Client: How does an antibody grip a site made of charged side chains, exposed backbone and a few hydrophobic patches? My target is the methylated-DNA--[protein]-cysteine S-methyltransferase from Anaerococcus.

Target sequence: MKYAFYKSRIGILKFSYDKKIESISLVKKSNALSERTPATDKVFGQIEEYLRGERKEFTIYDLLEIMGTDFQKEVIKELRNIPYGEKSTYKKVAKNINRKKATRAVANAIGRNPFFIIYPCHRVIRSDGKIGGFAYGVEVKRFLLKLES

Starting Fv: VH: EVQLQESGPSLVKPSQTLSLTCSVTGDSITYSFYSWIRKFPGNKLEYMGYIIDTGYANYHPSLKSRISITRDTSKNQHYLQLSSVTTEDTATYYCANNNLFYWGEGTLVTVSA VL: DIVLTQSPATLSVTPGDSVSLSCRASQSISYFLHWYQQKSHESPRLLIKYARRSISGIPSRFSGSGSGTDFTLSINSVETEDFGMYFCQQNLGHPYTFGGGTKLEIK

Predicted structure:
Amino acid sequence: MKYAFYKSRIGILKFSYDKKIESISLVKKSNALSERTPATDKVFGQIEEYLRGERKEFTIYDLLEIMGTDFQKEVIKELRNIPYGEKSTYKKVAKNINRKKATRAVANAIGRNPFFIIYPCHRVIRSDGKIGGFAYGVEVKRFLLKLES
Amino acid sequence: EVQLQESGPSLVKPSQTLSLTCSVTGDSITYSFYSWIRKFPGNKLEYMGYIIDTGYANYHPSLKSRISITRDTSKNQHYLQLSSVTTEDTATYYCANNNLFYWGEGTLVTVSA
Amino acid sequence: DIVLTQSPATLSVTPGDSVSLSCRASQSISYFLHWYQQKSHESPRLLIKYARRSISGIPSRFSGSGSGTDFTLSINSVETEDFGMYFCQQNLGHPYTFGGGTKLEIK
Repeated sequence: MKYAFYKSRIGILKFSYDKKIESISLVKKSNALSERTPATDKVFGQIEEYLRGERKEFTIYDLLEIMGTDFQKEVIKELRNIPYGEKSTYKKVAKNINRKKATRAVANAIGRNPFFIIYPCHRVIRSDGKIGGFAYGVEVKRFLLKLES
Repeated sequence: EVQLQESGPSLVKPSQTLSLTCSVTGDSITYSFYSWIRKFPGNKLEYMGYIIDTGYANYHPSLKSRISITRDTSKNQHYLQLSSVTTEDTATYYCANNNLFYWGEGTLVTVSA
Repeated sequence: DIVLTQSPATLSVTPGDSVSLSCRASQSISYFLHWYQQKSHESPRLLIKYARRSISGIPSRFSGSGSGTDFTLSINSVETEDFGMYFCQQNLGHPYTFGGGTKLEIK
């Protein structure tokens, strides 16, 4: 497993990759060797464009590999169907993947999303309209929602 | 509720720099994106550009050599400067938030000798 | 630049009529098309975002449809306060652009 680190306006992004990029996370500091590649540079470049408001759709999905169970992959792929500037709910995501009774398990899978921003877990809120949780803190989620609003 | 108000001179001579201020109330510009738009005589609208909270600005390519959008977060204001104006820059100038939900009232700027 | 072509340029109607305003993009803009109303001496007001998303405080008689290159704003039963200019705007491609507008006027 190799890593690449990038500074951004929301903090340090940590890319974890082998052949393809397997996760992108937000960390407080770089604590491993940073080995940037053309692929990690391209994906980071699109994230930076998104954070500047310049990019609203991504074209780099073929550089990513979603690791995990079939259920987790199904949930994460459904996030991509939530349009830019829209919000969905945990219940609606569960319904859309034909798992109406699994809303808590869907929420847990969303919380373990390996590709925040690119697979837009920040667009999923509670049915009562409250923002809900976020792996990297509610303030980051609030920023991303405001960016798209 | 977010409110935006444009201010600045209503008359500018050719070759001078047009300078406008957008004052924002009801939201902090620290975490917001703000835009400038102008409406020409004849109802043509042009998106001029925007600025984000880091100071990064994105400009219409035709204006890129003459335009500057800046901000002062302590005053909750952002600014438009357009250099080397001609009569073709006569327009009503608006500031708006980045999703264009909230627009200022607009200010007419006439460029004439 | 992505050109937005609005038609018709002017639409004359009687209050109570239902109307449709067209916006056509020179290339696909997916759903990144927004509709604005501007009355005389007023600022533009957002009516519809992302092709068909309703805006809080906008009367339900306004609706949007379309995707890709062809978009429609519909007004069901026009009211006297609806007369004015209507603009479409895209924010997918830089520079962002507006349509030339449709004037909705009383017959």

Consultant: Burying polar groups strips away their water, so they need new partners. The structures and substitution effects here are all inferred by computation, not measured. Numbering is sequential along each chain; binder residues carry VH or VL, and the rest are the target's.

Client: What does VH Tyr50Ala/VL Leu92Ser do to affinity?

Consultant: It lowers predicted affinity sharply. VH Tyr50 hydrogen-bonds to the Arg52 backbone, while VL Leu92 only grazes Glu57. The mutant cannot be placed reliably on the target. Losing the tyrosine's ring and hydroxyl is a plausible cause, but neither substitution is isolated. The starting design stays.

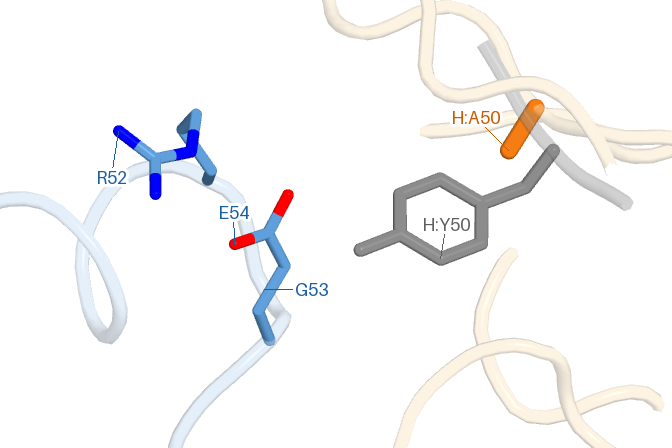
VH Tyr50Ala beside Arg52, Gly53 and Glu54, with the old side chain gray, the new one orange and target residues blue. In every panel, a dashed line is a polar contact in that particular model; some don't hold up in repeat predictions, and the text doesn't count them.

Client: Could you estimate whether VH Phe33Ile/VL Tyr96Trp strengthens, weakens or preserves binding?

Consultant: Strengthens it greatly, by this estimate, and this mutant becomes the running best. VH Phe33 rests against Gly53 and Leu147, and VL Tyr96 hydrogen-bonds to Lys56 and the Gly53 backbone. Their replacements touch only lightly, so direct contacts don't explain the gain. The interface may settle differently: VH Tyr50 trades its backbone bond for hydrogen bonds to Arg52 and Glu54, plus packing against Arg52.

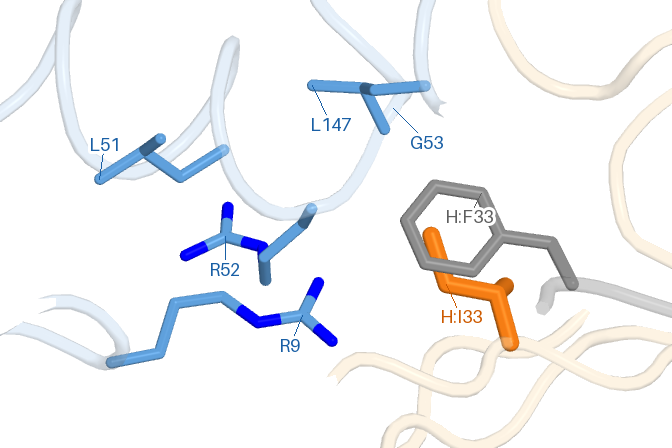
VH Phe33Ile with target Arg9, Leu51, Arg52, Gly53 and Leu147.

Client: I'm thinking about VL Tyr50Leu/VL Asn91Thr. Worth it?

Consultant: Probably not; binding is predicted to fall steeply. VL Tyr50 lies against Tyr84 and Gly85 and bonds to the Glu148 backbone, while VL Asn91 bonds to Lys56 through its own backbone. Leucine has neither the flat ring nor the hydroxyl, which may matter, but there is no trustworthy mutant complex to inspect.

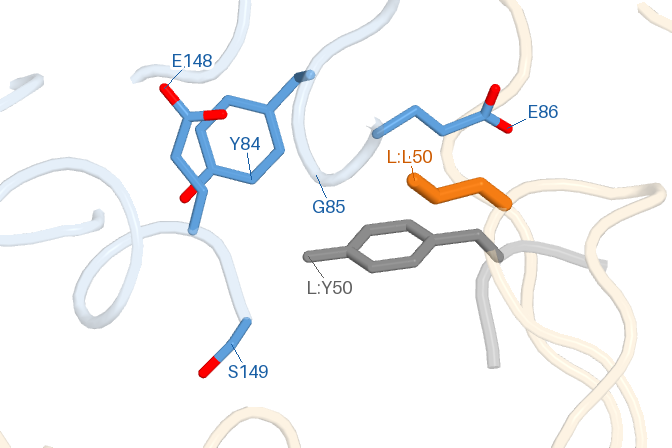
VL Tyr50Leu with target Tyr84, Gly85 and Glu148.

Client: What does VH Asn98His do to affinity?

Consultant: It raises predicted affinity and joins the running best. Histidine keeps the asparagine's hydrogen bond to the Leu147 backbone and adds packing against Gly53 and Leu147. A polar ring seems to fill more space while still satisfying the backbone.

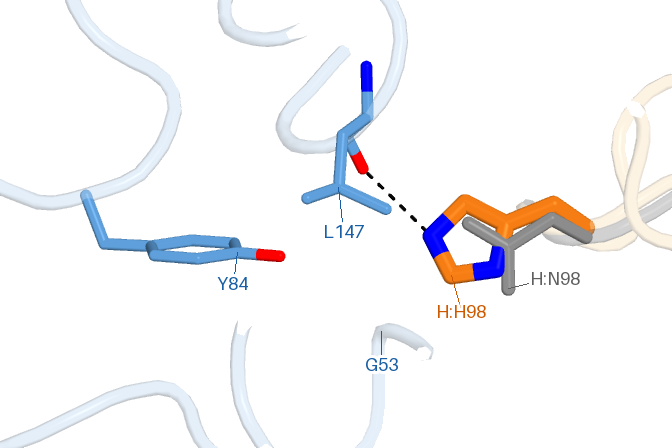
VH Asn98His with target Gly53, Tyr84 and Leu147.

Client: What is your best estimate for VH Ile52Gln/VL Arg53Tyr?

Consultant: Much weaker binding, by this estimate. VH Ile52 sits against Arg9 and Arg52; glutamine keeps only the Arg52 packing and adds a bond to the Leu51 backbone. VL Arg53 bonds to the Gly85 backbone, whereas tyrosine leans on Pro83. VH Tyr31 and VH Ser32 also lose their backbone bonds to Arg9. The new contacts apparently don't compensate, though either substitution could be responsible.

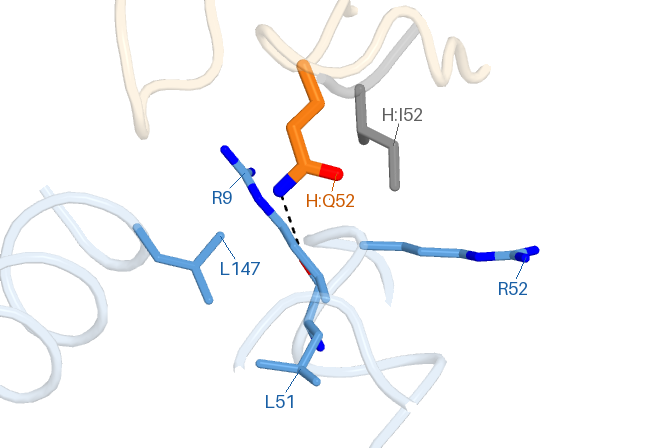
VH Ile52Gln with target Arg9, Leu51 and Arg52.

Client: Is VL Trp96Asp worth making?

Consultant: Probably not; binding is expected to drop. The tryptophan brushes Gly53, Glu54 and Lys56, while aspartate holds no lasting contact, and those two backbone bonds to Arg9 disappear again. I infer that the large ring helps seat the antibody. A negative charge near Glu54 may add a penalty.

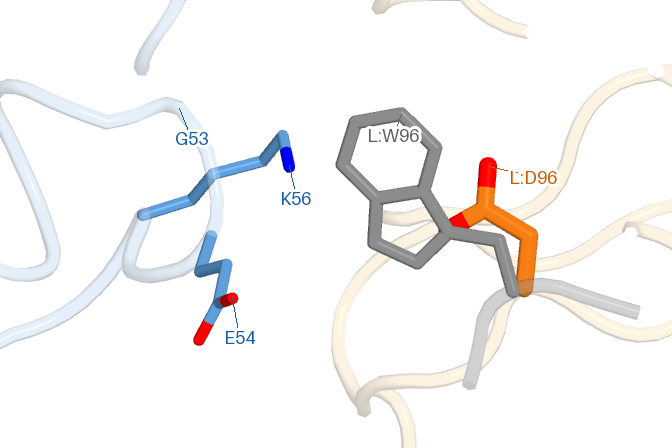
VL Trp96Asp with target Gly53, Glu54 and Lys56.

Client: How does VL Tyr31Trp/VL Leu92Arg affect affinity?

Consultant: Predicted affinity falls a long way. VL Tyr31 covers Pro83 and bonds to the Tyr84 backbone, and VL Leu92 now lies along Lys56. Tryptophan removes the hydroxyl, and arginine brings positive charge toward a lysine. Either could hurt, but no dependable binding geometry emerges to show how.

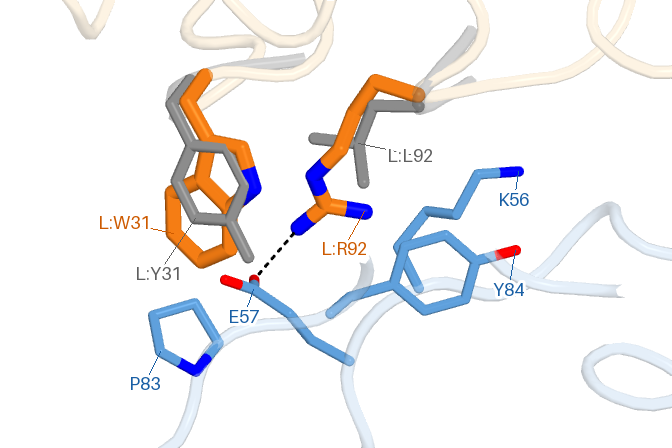
VL Tyr31Trp/VL Leu92Arg with target Lys56, Glu57, Pro83 and Tyr84.

Client: Would VH Ile33His/VL Trp96Tyr strengthen, weaken or preserve binding?

Consultant: Weaken it, by this estimate. In place of light contacts, VH His33 bonds to the Leu51 backbone and meets Leu147, and VL Tyr96 bonds to Lys56. However, VH Tyr31 loses its bond to Arg9 and its packing with Ile10 and Phe143. The added hydrogen bonds may come at the expense of fit nearby.

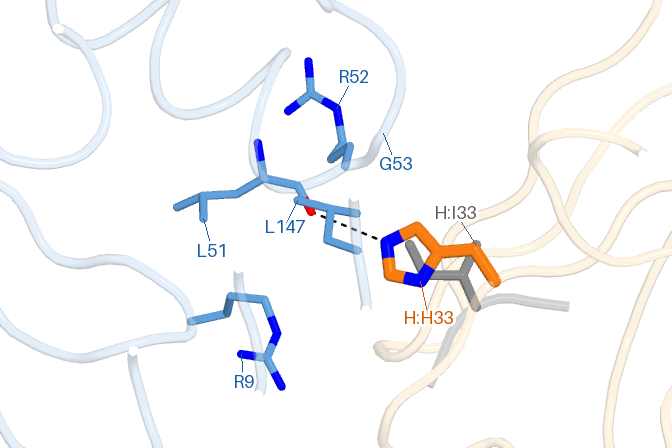
VH Ile33His with target Arg9, Leu51, Arg52, Gly53 and Leu147.

Client: I'm considering VH His98Lys/VL Trp96Tyr. Worth it?

Consultant: Probably not; a large loss is predicted. This removes the histidine ring from Gly53 and Leu147, and the tryptophan from beside Glu54. A flexible, charged lysine may suit that hydrophobic contact poorly, but the mutant's placement is uncertain and the two effects can't be separated.

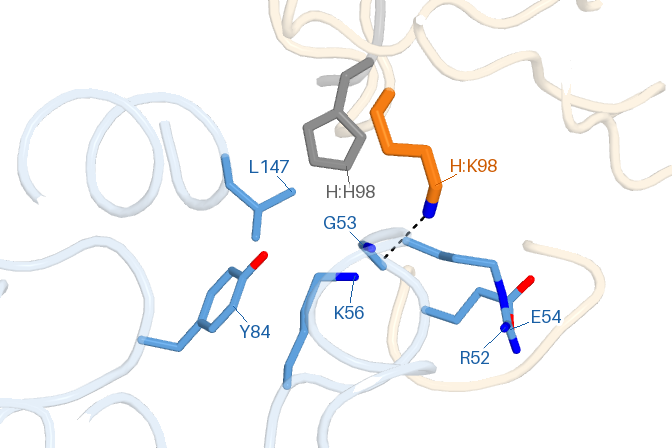
VH His98Lys with target Gly53, Lys56, Tyr84 and Leu147.

Client: What happens to affinity with VH Asn99Gln/VL Trp96Ser?

Consultant: It is predicted to decrease. VH Asn99 touches Ser149 and bonds to its backbone; the longer glutamine bonds instead to Tyr84 and the Leu147 backbone. VL Ser96 makes no persistent contact. That fits a need for the large tryptophan ring, although the glutamine may contribute to the loss.

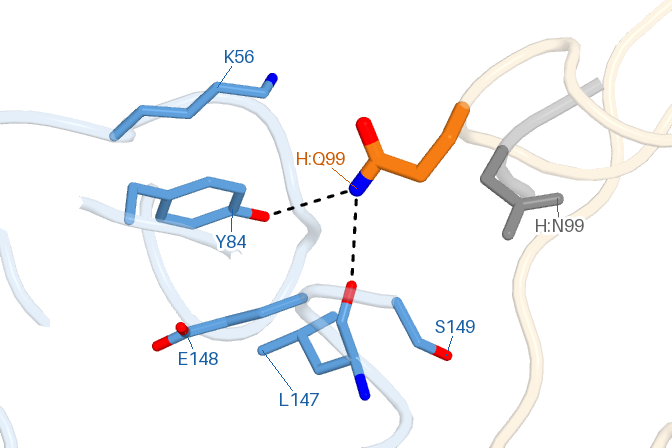
VH Asn99Gln with target Tyr84, Leu147 and Ser149.

Client: Could you estimate the effect of VH Asn58Arg/VL His94Phe?

Consultant: Stronger binding, by this estimate, so both enter the running best. VH Arg58 replaces a hydrogen bond to Glu54 with a salt bridge, though it approaches the like-charged Arg52. VL Phe94 rests against Glu54, where the histidine has no stable contact. VH Ile33 also settles against Arg52.

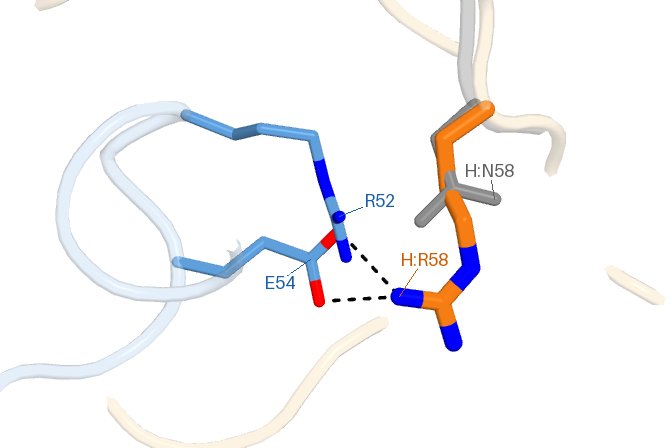
VH Asn58Arg with target Arg52 and Glu54.

Client: What about the reversion VH Arg58Asn? Worth it?

Consultant: Not for binding; no meaningful change is expected, and the running best keeps arginine. Asparagine restores the hydrogen bond to Glu54, removing both the salt bridge and the repulsion from Arg52, which may roughly cancel. This points to VL His94Phe as the main source of the preceding gain, perhaps by covering the carbon chain of Glu54.

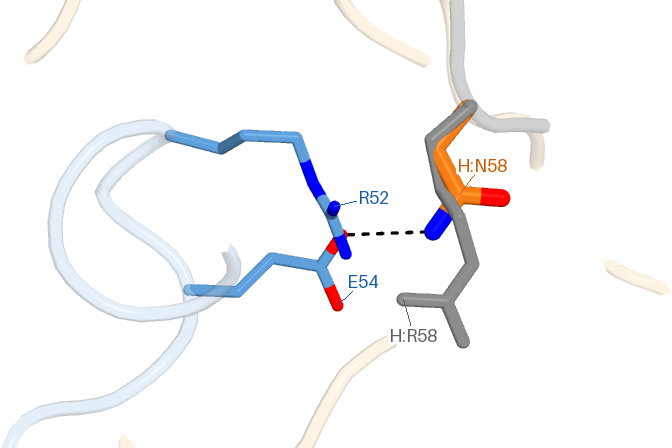
VH Arg58Asn with target Arg52 and Glu54.

Client: What does VL Tyr50Thr do to affinity?

Consultant: It lowers predicted affinity. The tyrosine's packing with Tyr84 and Gly85 and its bond to the Glu148 backbone all vanish, and threonine forms nothing lasting. A long aromatic side chain with a polar tip seems to suit this position, consistent with the earlier leucine mutant.

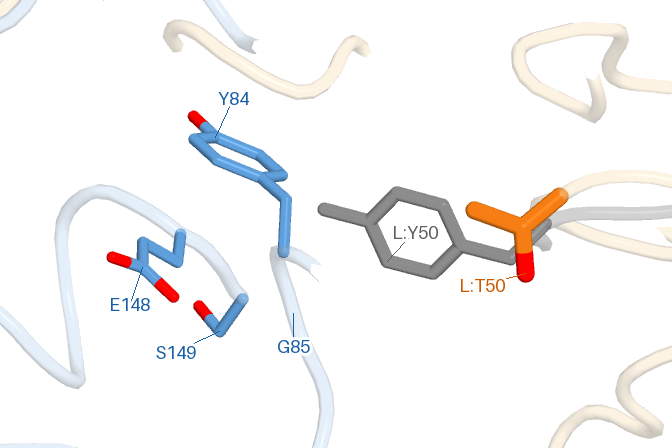
VL Tyr50Thr with target Tyr84, Gly85, Glu148 and Ser149.

Client: Does VH Thr54Trp/VL Phe32Trp strengthen, weaken or preserve binding?

Consultant: Weakens it severely, by this estimate. VH Thr54 sits against Arg9, and VL Phe32 against Lys56 and Tyr84. Either tryptophan might crowd its site, but without a reliable mutant complex that remains conjecture.

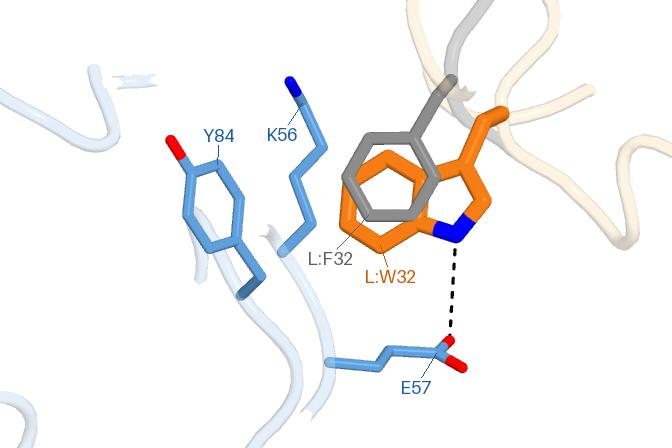
VL Phe32Trp with target Lys56, Glu57 and Tyr84.

Client: Which design comes out best overall?

Consultant: The one carrying VH Phe33Ile/VH Asn58Arg/VH Asn98His/VL His94Phe/VL Tyr96Trp. It is predicted to bind far better than the start, with a confidently modelled interface.

Its sequence: VH: EVQLQESGPSLVKPSQTLSLTCSVTGDSITYSIYSWIRKFPGNKLEYMGYIIDTGYARYHPSLKSRISITRDTSKNQHYLQLSSVTTEDTATYYCANHNLFYWGEGTLVTVSA VL: DIVLTQSPATLSVTPGDSVSLSCRASQSISYFLHWYQQKSHESPRLLIKYARRSISGIPSRFSGSGSGTDFTLSINSVETEDFGMYFCQQNLGFPWTFGGGTKLEIK

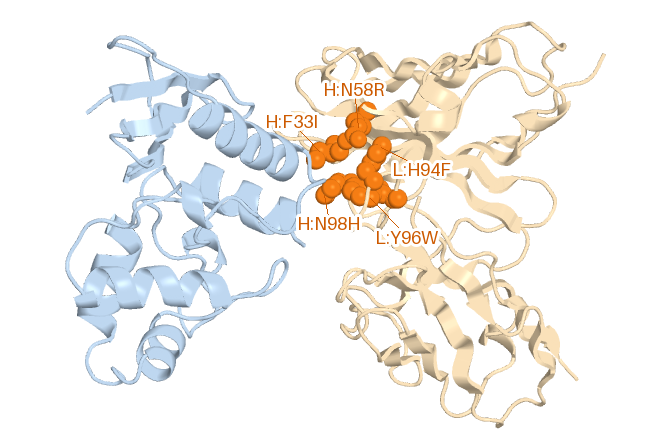
The whole final complex, with the target pale blue, the binder pale orange and side chains that differ from the start as orange spheres.

Client: So what does this target want from a binder?

Consultant: The predictions favor rings laid against its backbone and long side chains. The best-supported choices are VH His98 at Gly53 and Leu147, VL Trp96 and VL Phe94 at Glu54, and VL Tyr50 spanning Tyr84, Gly85 and Glu148.

With less certainty, since the evidence comes from paired substitutions, they favor VH Ile33, VH Tyr50 and VH Ile52 around Arg52, and VL Tyr31, VL Phe32 and VL Leu92 along Pro83, Tyr84 and Lys56. Modelled salt bridges join VH Asp27 to Lys146, VH Asp53 to Arg9 and VL Arg53 to Glu86, while VH position 58 accepts arginine or asparagine.

They disfavor small side chains at VL positions 50 and 96, and suggest caution with extra bulk where packing already exists, or with new hydrogen bonds that cost the VH contacts around Arg9 and Ile10.